Client: The target is an RNA-binding S4 domain-containing protein from a Pseudomonadota bacterium: MIKERWLLNLDEKKLTVEVLTDYLTNAGTIKLNGEVIKAWEGSIWSGLPEPFEIAGHPAILTRRSLALNRHDLLIDGEKVSKKR

The starting antibody Fv, numbered sequentially along each chain, is: VH: EVQLVESGPALVKPTQTLTLTCSFSGFSLSTRPIYISWIRQPPGKALEWLALIEVSGPPGYITYSSSLKTRLTISKDTSKSQVVLTMTNMDPVDTATYYCARSIYTDRSYPTDFDLWGRGTLVTVSS VL: QPVLTQPPSASGTPGQRVTISCSGSSSIIRLSPVSWYQQVPGTAPKLLIYGKNNRASGVPDRFSGSKSATSASLAISGLQSEDEADYYCAAVDFVVTNDLVFGGGTKLTVL

The predicted pose of the binder on its target:
């Protein structure tokens, strides 16, 4: 399992977004403050969820590198800095 | 000097396969993710994105224009500092200047933000 | 299918402020970063604005970008004769094609 984490400040609230991805199947889950809000099954074609919402804001999870199975998170059409 | 240089035939016949090479120099592939895209522009018309490849990692991330993907293949040879695009079944409507362009991953950028472009190469498809 | 629409032309006089619009469906501009490119005739495009109103290296601070849910704008203040060029917006169509899409371009004339 690969874990990626973003810290957000939306509508004056601090939120933690975590994405867990199965390296072998490309299946994954998205957690908001520890609670699962989105899940997808692995596929040899995509392995990414459809567009979704985080606390009522439109969100996109995109793949940026196959080698590390890393993602970028976009909220309201803007890239969010990932926790290092 | 940091640059990208496109090379390939200036003239192709209909149905032929076009092969274009983007030679890149003057920047490191080891410090952060780097991508090369191909973009074309028919004379007097808008820009059209064709394909993108990650050049900085052992498996390269690859994406293609949805409308052209069956005709396109993009590949890399990092030992030669080159990216190659092939486009099959050329037609006169494919006459355009073909550019390669670089994007670099940063905290503020997305892989489709092209901060460096080649000068372009005009490819004419005869009628 | 979603399209990014720009006015085909714009004009201004030196020293004025000009804005160039880029509109699209709510499924494109709301979901994607918008970047802007300048193309002087006979030359390759050059990145001006990317992400959240970031200027590319060497781009004067008189160039700026903004956007709302369905529209983005490039603003050029203190217009100069060398700003005469074609301008393109770009975004990703995440919902339908996952392609990078350019607008149709705007020819800016400096009078």

Consultant: Every structure and outcome here is a computer prediction, with nothing measured in a lab.

Client: The first step is heavy D107V. What does it do?

Consultant: Heavy D107 forms a salt bridge with target R84. Valine is predicted to impair binding severely, and no reliable complex emerges. Trading a charge partner for a hydrophobic branch is the likely cause.

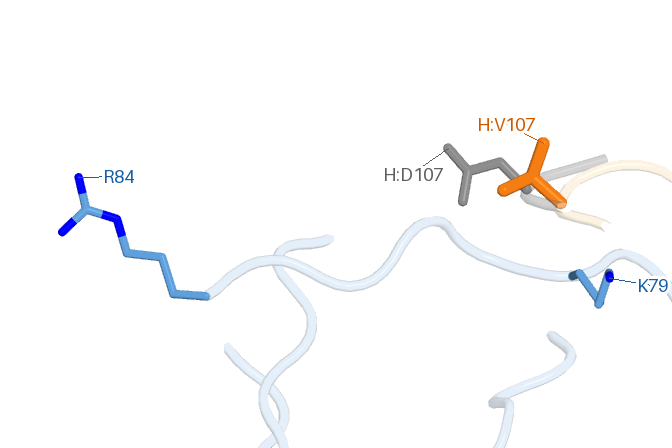
Heavy D107V near target K79 and R84, with the old side chain gray, the new one orange and target residues blue. These views use one predicted model apiece and draw its polar contacts as dashes; some don't hold up in repeat predictions, and the text doesn't count them.

Client: What about heavy Y105L?

Consultant: The tyrosine lies against target R64, D72 and K79 and hydrogen-bonds to each. The predicted loss is large, leaving the antibody's placement uncertain. Leucine probably suits this charged cluster poorly because its side chain cannot form hydrogen bonds.

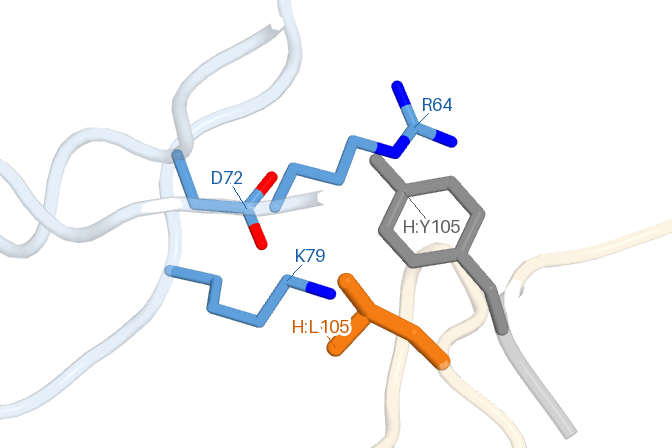
Heavy Y105L with target R64, D72 and K79.

Client: And heavy Y110W?

Consultant: Heavy Y110 touches target T62 and hydrogen-bonds to it. Tryptophan is predicted to improve binding, giving a new running best. It gives up the hydrogen bond but spreads across target T62, D72, L74 and K79. The broader ring seems to outweigh contacts lost between heavy Y105 and target R64, and between light L31 and target P58.

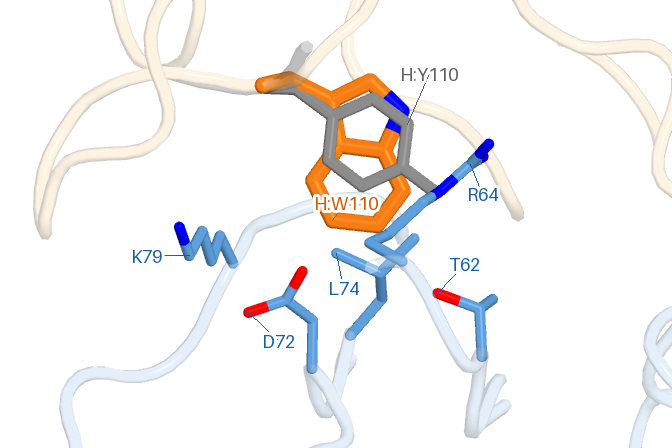
Heavy Y110W with target T62, R64, D72, L74 and K79.

Client: How does light R30A fare?

Consultant: This CDR-L1 arginine rests on target P58, and its backbone hydrogen-bonds to that of target G77. Predicted binding is essentially unchanged, so the running best stays. Alanine keeps the backbone bond while light L31 takes up the contact with target P58, which may make the long side chain dispensable.

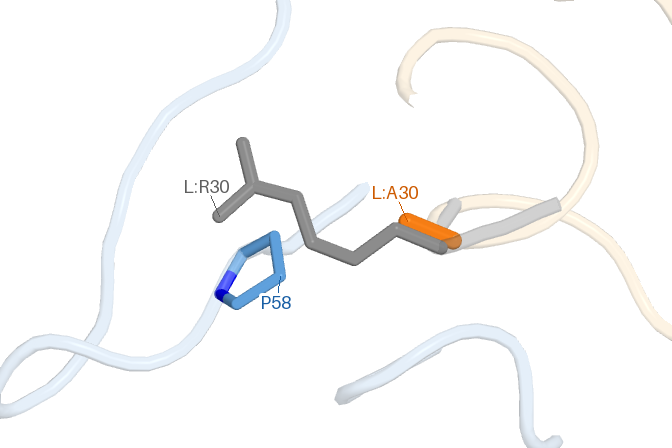
Light R30A beside target P58.

Client: What happens with heavy S56T?

Consultant: The serine, in CDR-H2, has no lasting contact with the target. The substitution is computed to be favorable and is carried forward. Threonine only grazes target A67, while light N98 gains a hydrogen bond to target R64 and light F94 leaves target T62. The benefit may be indirect, as the local contact hardly explains it.

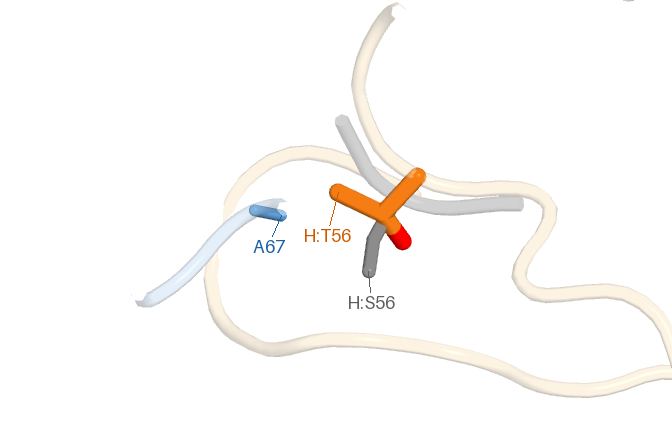
Heavy S56T beside target A67.

Client: And heavy P33E, in CDR-H1?

Consultant: In the running best, the proline sits against target L68. Glutamate brings a large predicted loss, despite lying against target R64 and forming a salt bridge with it. Heavy Y35 stops packing against that arginine, and heavy E54 loses hydrogen bonds to the backbone of target L66 and A67. In this setting, the new charge pair may cost more in neighboring contacts than it returns.

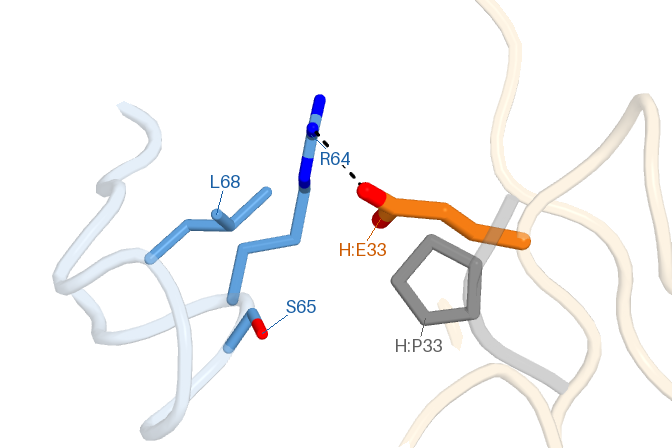
Heavy P33E with target R64, S65 and L68.

Client: What does heavy Y105N do?

Consultant: The tyrosine now touches target L68 and D72, hydrogen-bonding to the latter. Predicted binding is reduced. Asparagine meets target R64 and bonds to target D72 and K79, but heavy P33, E54 and Y61 lose contacts along the target loop from R64 to L68. Those losses may outweigh the new polar contacts.

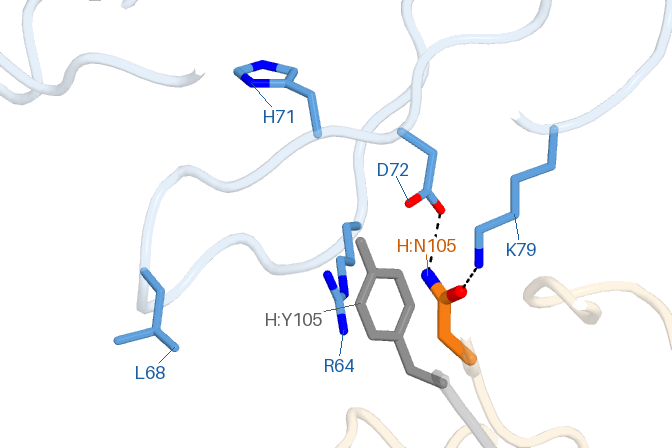
Heavy Y105N with target R64, L68, H71, D72 and K79.

Client: How about heavy Y105N + heavy P111K?

Consultant: Heavy Y105 again starts on target L68 and D72, and heavy P111 leans on target R64. The pair is predicted to stabilize the complex and becomes the running best. Asparagine hydrogen-bonds to target R64, D72 and K79, while lysine bonds to target T62 and the backbone of target R63. Since asparagine alone is unfavorable, lysine makes the difference here, probably by anchoring CDR-H3 to the target strand. Its effect without the asparagine is untested.

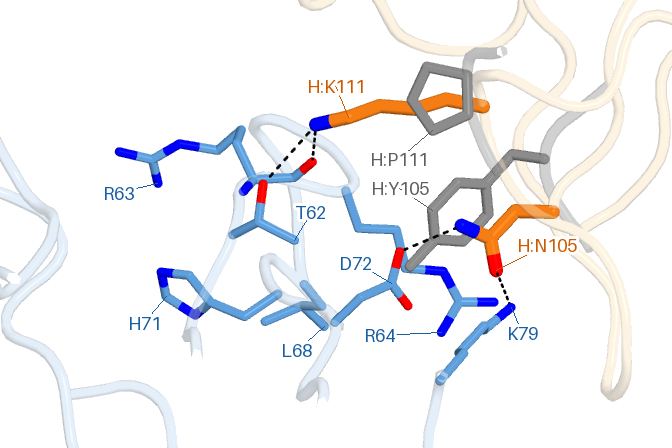
Heavy Y105N + heavy P111K with target T62, R63, R64, L68, H71, D72 and K79.

Client: What follows from heavy N105S?

Consultant: The asparagine has those bonds to target R64, D72 and K79, and also packs against the arginine. Serine is computed to be unfavorable. It still bonds to target R64 and K79 but seems too short to reach target D72. Light F94 also slips off target T62.

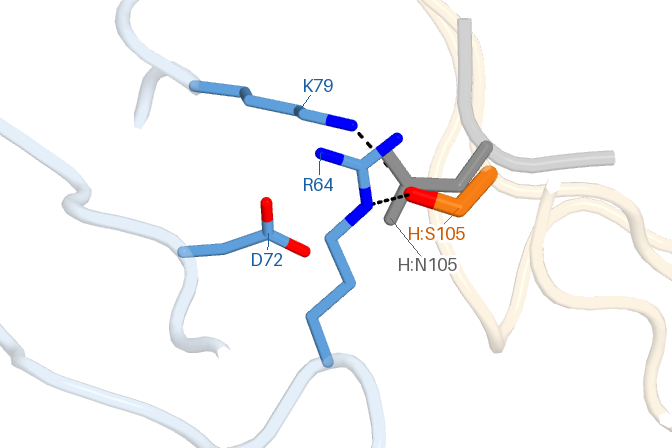
Heavy N105S with target R64, D72 and K79.

Client: The next step is heavy P33E + heavy D107E + heavy T112Y + light R30A. How does it fare?

Consultant: Heavy P33 now rests on target R64, heavy D107 only brushes target K79, and heavy T112 has no steady partner. Light R30 still meets target P58 and G77. Together the substitutions give a predicted gain, and all are kept.

Heavy E33 forms a salt bridge with target R64, heavy E107 skims target K79 and S81, heavy Y112 makes no lasting contact, and light A30 retains the backbone bond. The salt bridge may fit better now that CDR-H3 has changed, but no single substitution can be credited.

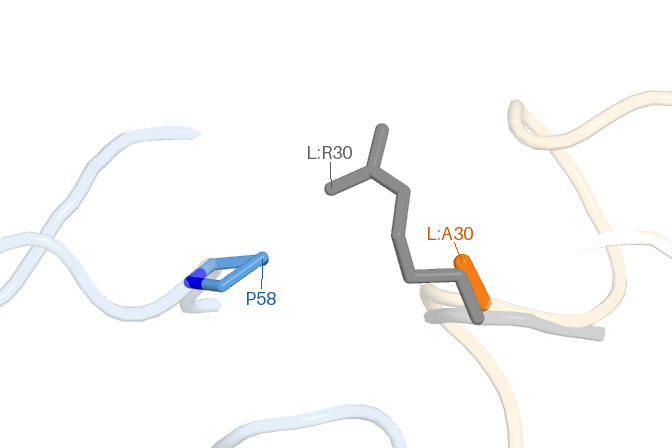
Light R30A beside target P58.

Client: And heavy I104G?

Consultant: This CDR-H3 isoleucine makes no consistent target contact. Predicted binding stays about level, and the substitution is not kept. Glycine makes no contact either, which may explain the tolerance, although heavy E54 loses its hydrogen bond to target S65.

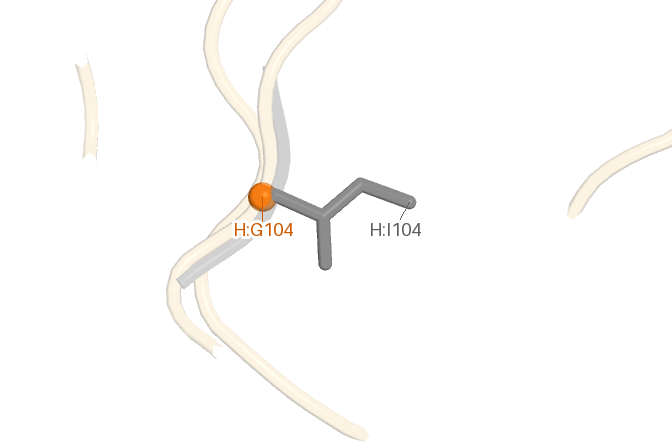
Heavy I104G, with no target residue close enough to draw.

Client: What about heavy Y61F + heavy N105G + heavy S109P + heavy K111P?

Consultant: Heavy Y61 covers target R63, S65 and L66, and the backbone of heavy S109 bonds to target K79. Heavy N105 holds the charged cluster, and heavy K111 holds target T62 and R63. The combination is predicted to destabilize the complex greatly. Heavy F61 and P109 preserve their predecessors' contacts, whereas heavy G105 and P111 merely graze target R64. The hydrogen bonds lost at those two positions are the likeliest cause, though this step cannot separate the effects.

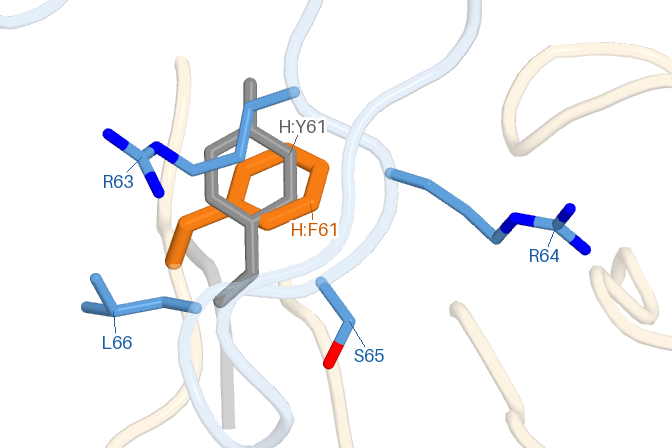
Heavy Y61F with target R63, R64, S65 and L66.

Client: What does heavy S109T change?

Consultant: The serine bonds to target K79 through its own backbone. Threonine is computed to be roughly neutral, so serine stays. The same bond persists, presumably because it depends little on the side chain.

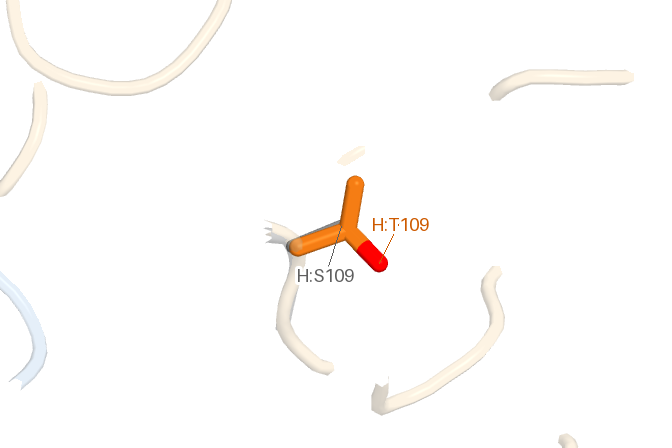
Heavy S109T, with no target residue near enough to show.

Client: And heavy E33D + heavy K111P?

Consultant: The glutamate pairs with target R64, and the lysine bonds to target T62 and R63. This step is predicted to impair binding. Aspartate keeps the salt bridge and adds another to target R70, but proline has no steady contact, and heavy W110 comes off target T62. The extra charge pair apparently cannot replace the lysine's anchoring, though neither substitution is tested alone.

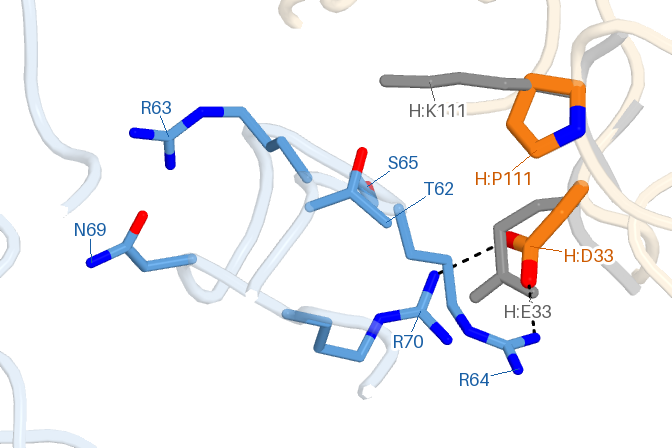
Heavy E33D + heavy K111P with target T62, R63, R64, S65, N69 and R70.

Client: How does heavy P59T do?

Consultant: This CDR-H2 proline lies against target L66. Predicted binding is about the same, and the running best stands. Threonine touches the same leucine, suggesting that the contact does not require proline's ring.

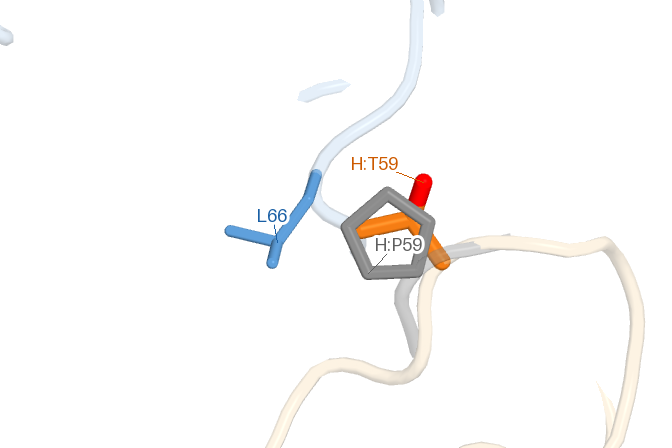
Heavy P59T beside target L66.

Client: What happens with heavy E33Y + heavy N105K?

Consultant: Both existing residues engage target R64, and the asparagine also bonds to target D72 and K79. Predicted binding is sharply reduced, with no dependable arrangement of the complex. Removing a negative charge while adding a positive one near target R64 and K79 plausibly turns attraction into repulsion.

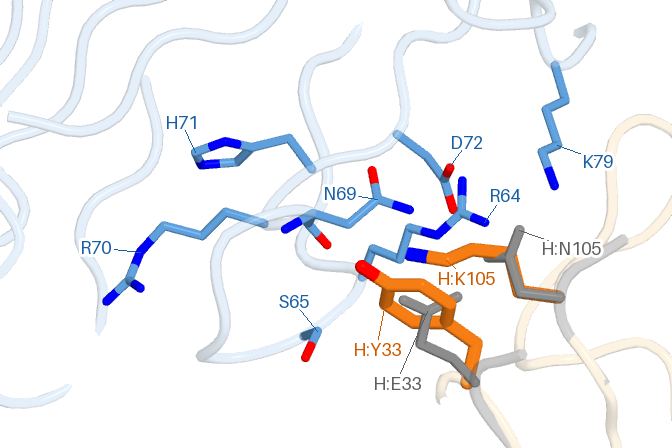
Heavy E33Y + heavy N105K laid onto the earlier design's pose, with target R64, S65, N69, R70, H71, D72 and K79.

Client: And light S32Y + light F94T?

Consultant: Light S32 brushes target G77, while light F94, in CDR-L3, covers target I60, T62 and L74. The result is a predicted loss. The new tyrosine reaches target I60 and L74, but threonine makes no lasting contact and light P33 leaves target L74. A ring supplied from CDR-L1 seems not to replace phenylalanine on this largely hydrophobic patch.

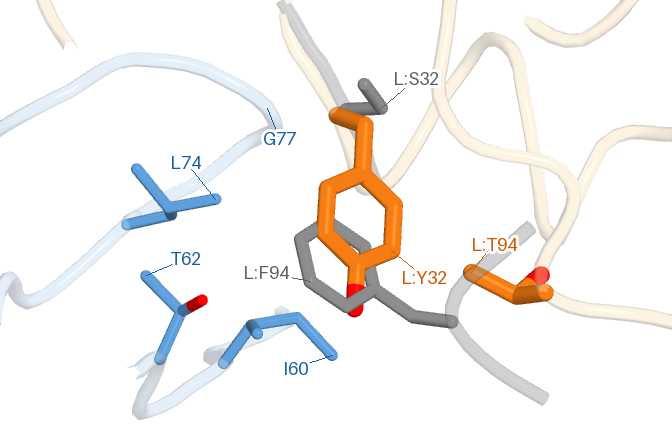
Light S32Y + light F94T with target I60, T62, L74 and G77.

Client: What about heavy Y61I?

Consultant: The tyrosine lies along target R63, S65 and L66. Isoleucine leaves predicted binding essentially unchanged and is not adopted. It covers the same residues plus target R64, while heavy E54 loses its bond to target S65. Nonpolar bulk may be enough here.

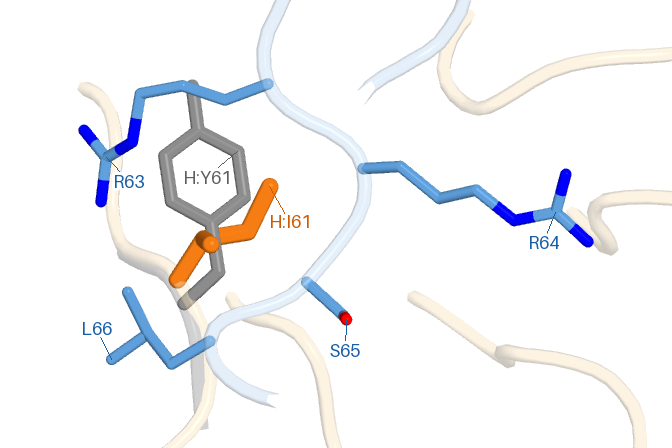
Heavy Y61I with target R63, R64, S65 and L66.

Client: Which design comes out best overall?

Consultant: The one carrying heavy P33E + S56T + Y105N + D107E + Y110W + P111K + T112Y, together with light R30A. Its predicted binding is greatly improved over the start, and its interface is modelled with confidence.

Its sequence is: VH: EVQLVESGPALVKPTQTLTLTCSFSGFSLSTREIYISWIRQPPGKALEWLALIEVTGPPGYITYSSSLKTRLTISKDTSKSQVVLTMTNMDPVDTATYYCARSINTERSWKYDFDLWGRGTLVTVSS VL: QPVLTQPPSASGTPGQRVTISCSGSSSIIALSPVSWYQQVPGTAPKLLIYGKNNRASGVPDRFSGSKSATSASLAISGLQSEDEADYYCAAVDFVVTNDLVFGGGTKLTVL

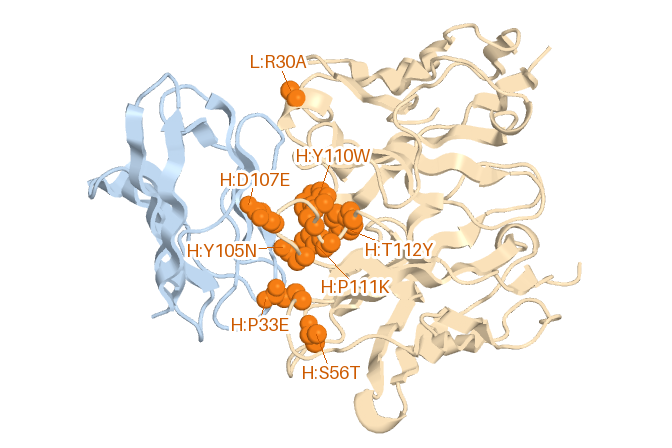
The whole final complex, with the target pale blue, the binder pale orange and side chains that differ from the start as orange spheres.

Client: So what does this target want from a binder?

Consultant: The predictions favor aromatic cover on the target's strands, with heavy W110 over target T62 and L74, and light F94 over those and target I60. Beside that patch they favor polar side chains of suitable reach: heavy N105 among target R64, D72 and K79, paired with heavy K111 bonding to target T62 and the R63 backbone. An acidic residue at heavy 33 can pair with target R64, but glutamate there features in a predicted gain only alongside other substitutions.

Around this core, heavy Y35 and E54 hydrogen-bond to target R64 and S65 respectively, and light framework K67 pairs with target E78. There appears to be more freedom at heavy 109 and light 30, which bond through their backbones, and at heavy 59 and 61, where other side chains still cover target L66.

The predictions argue against valine at heavy 107, and against leucine or the shorter serine at heavy 105. They also disfavor the combinations that put glycine or lysine at heavy 105, restore proline at heavy 111 or remove light F94. A new salt bridge is best judged together with the contacts lost around it.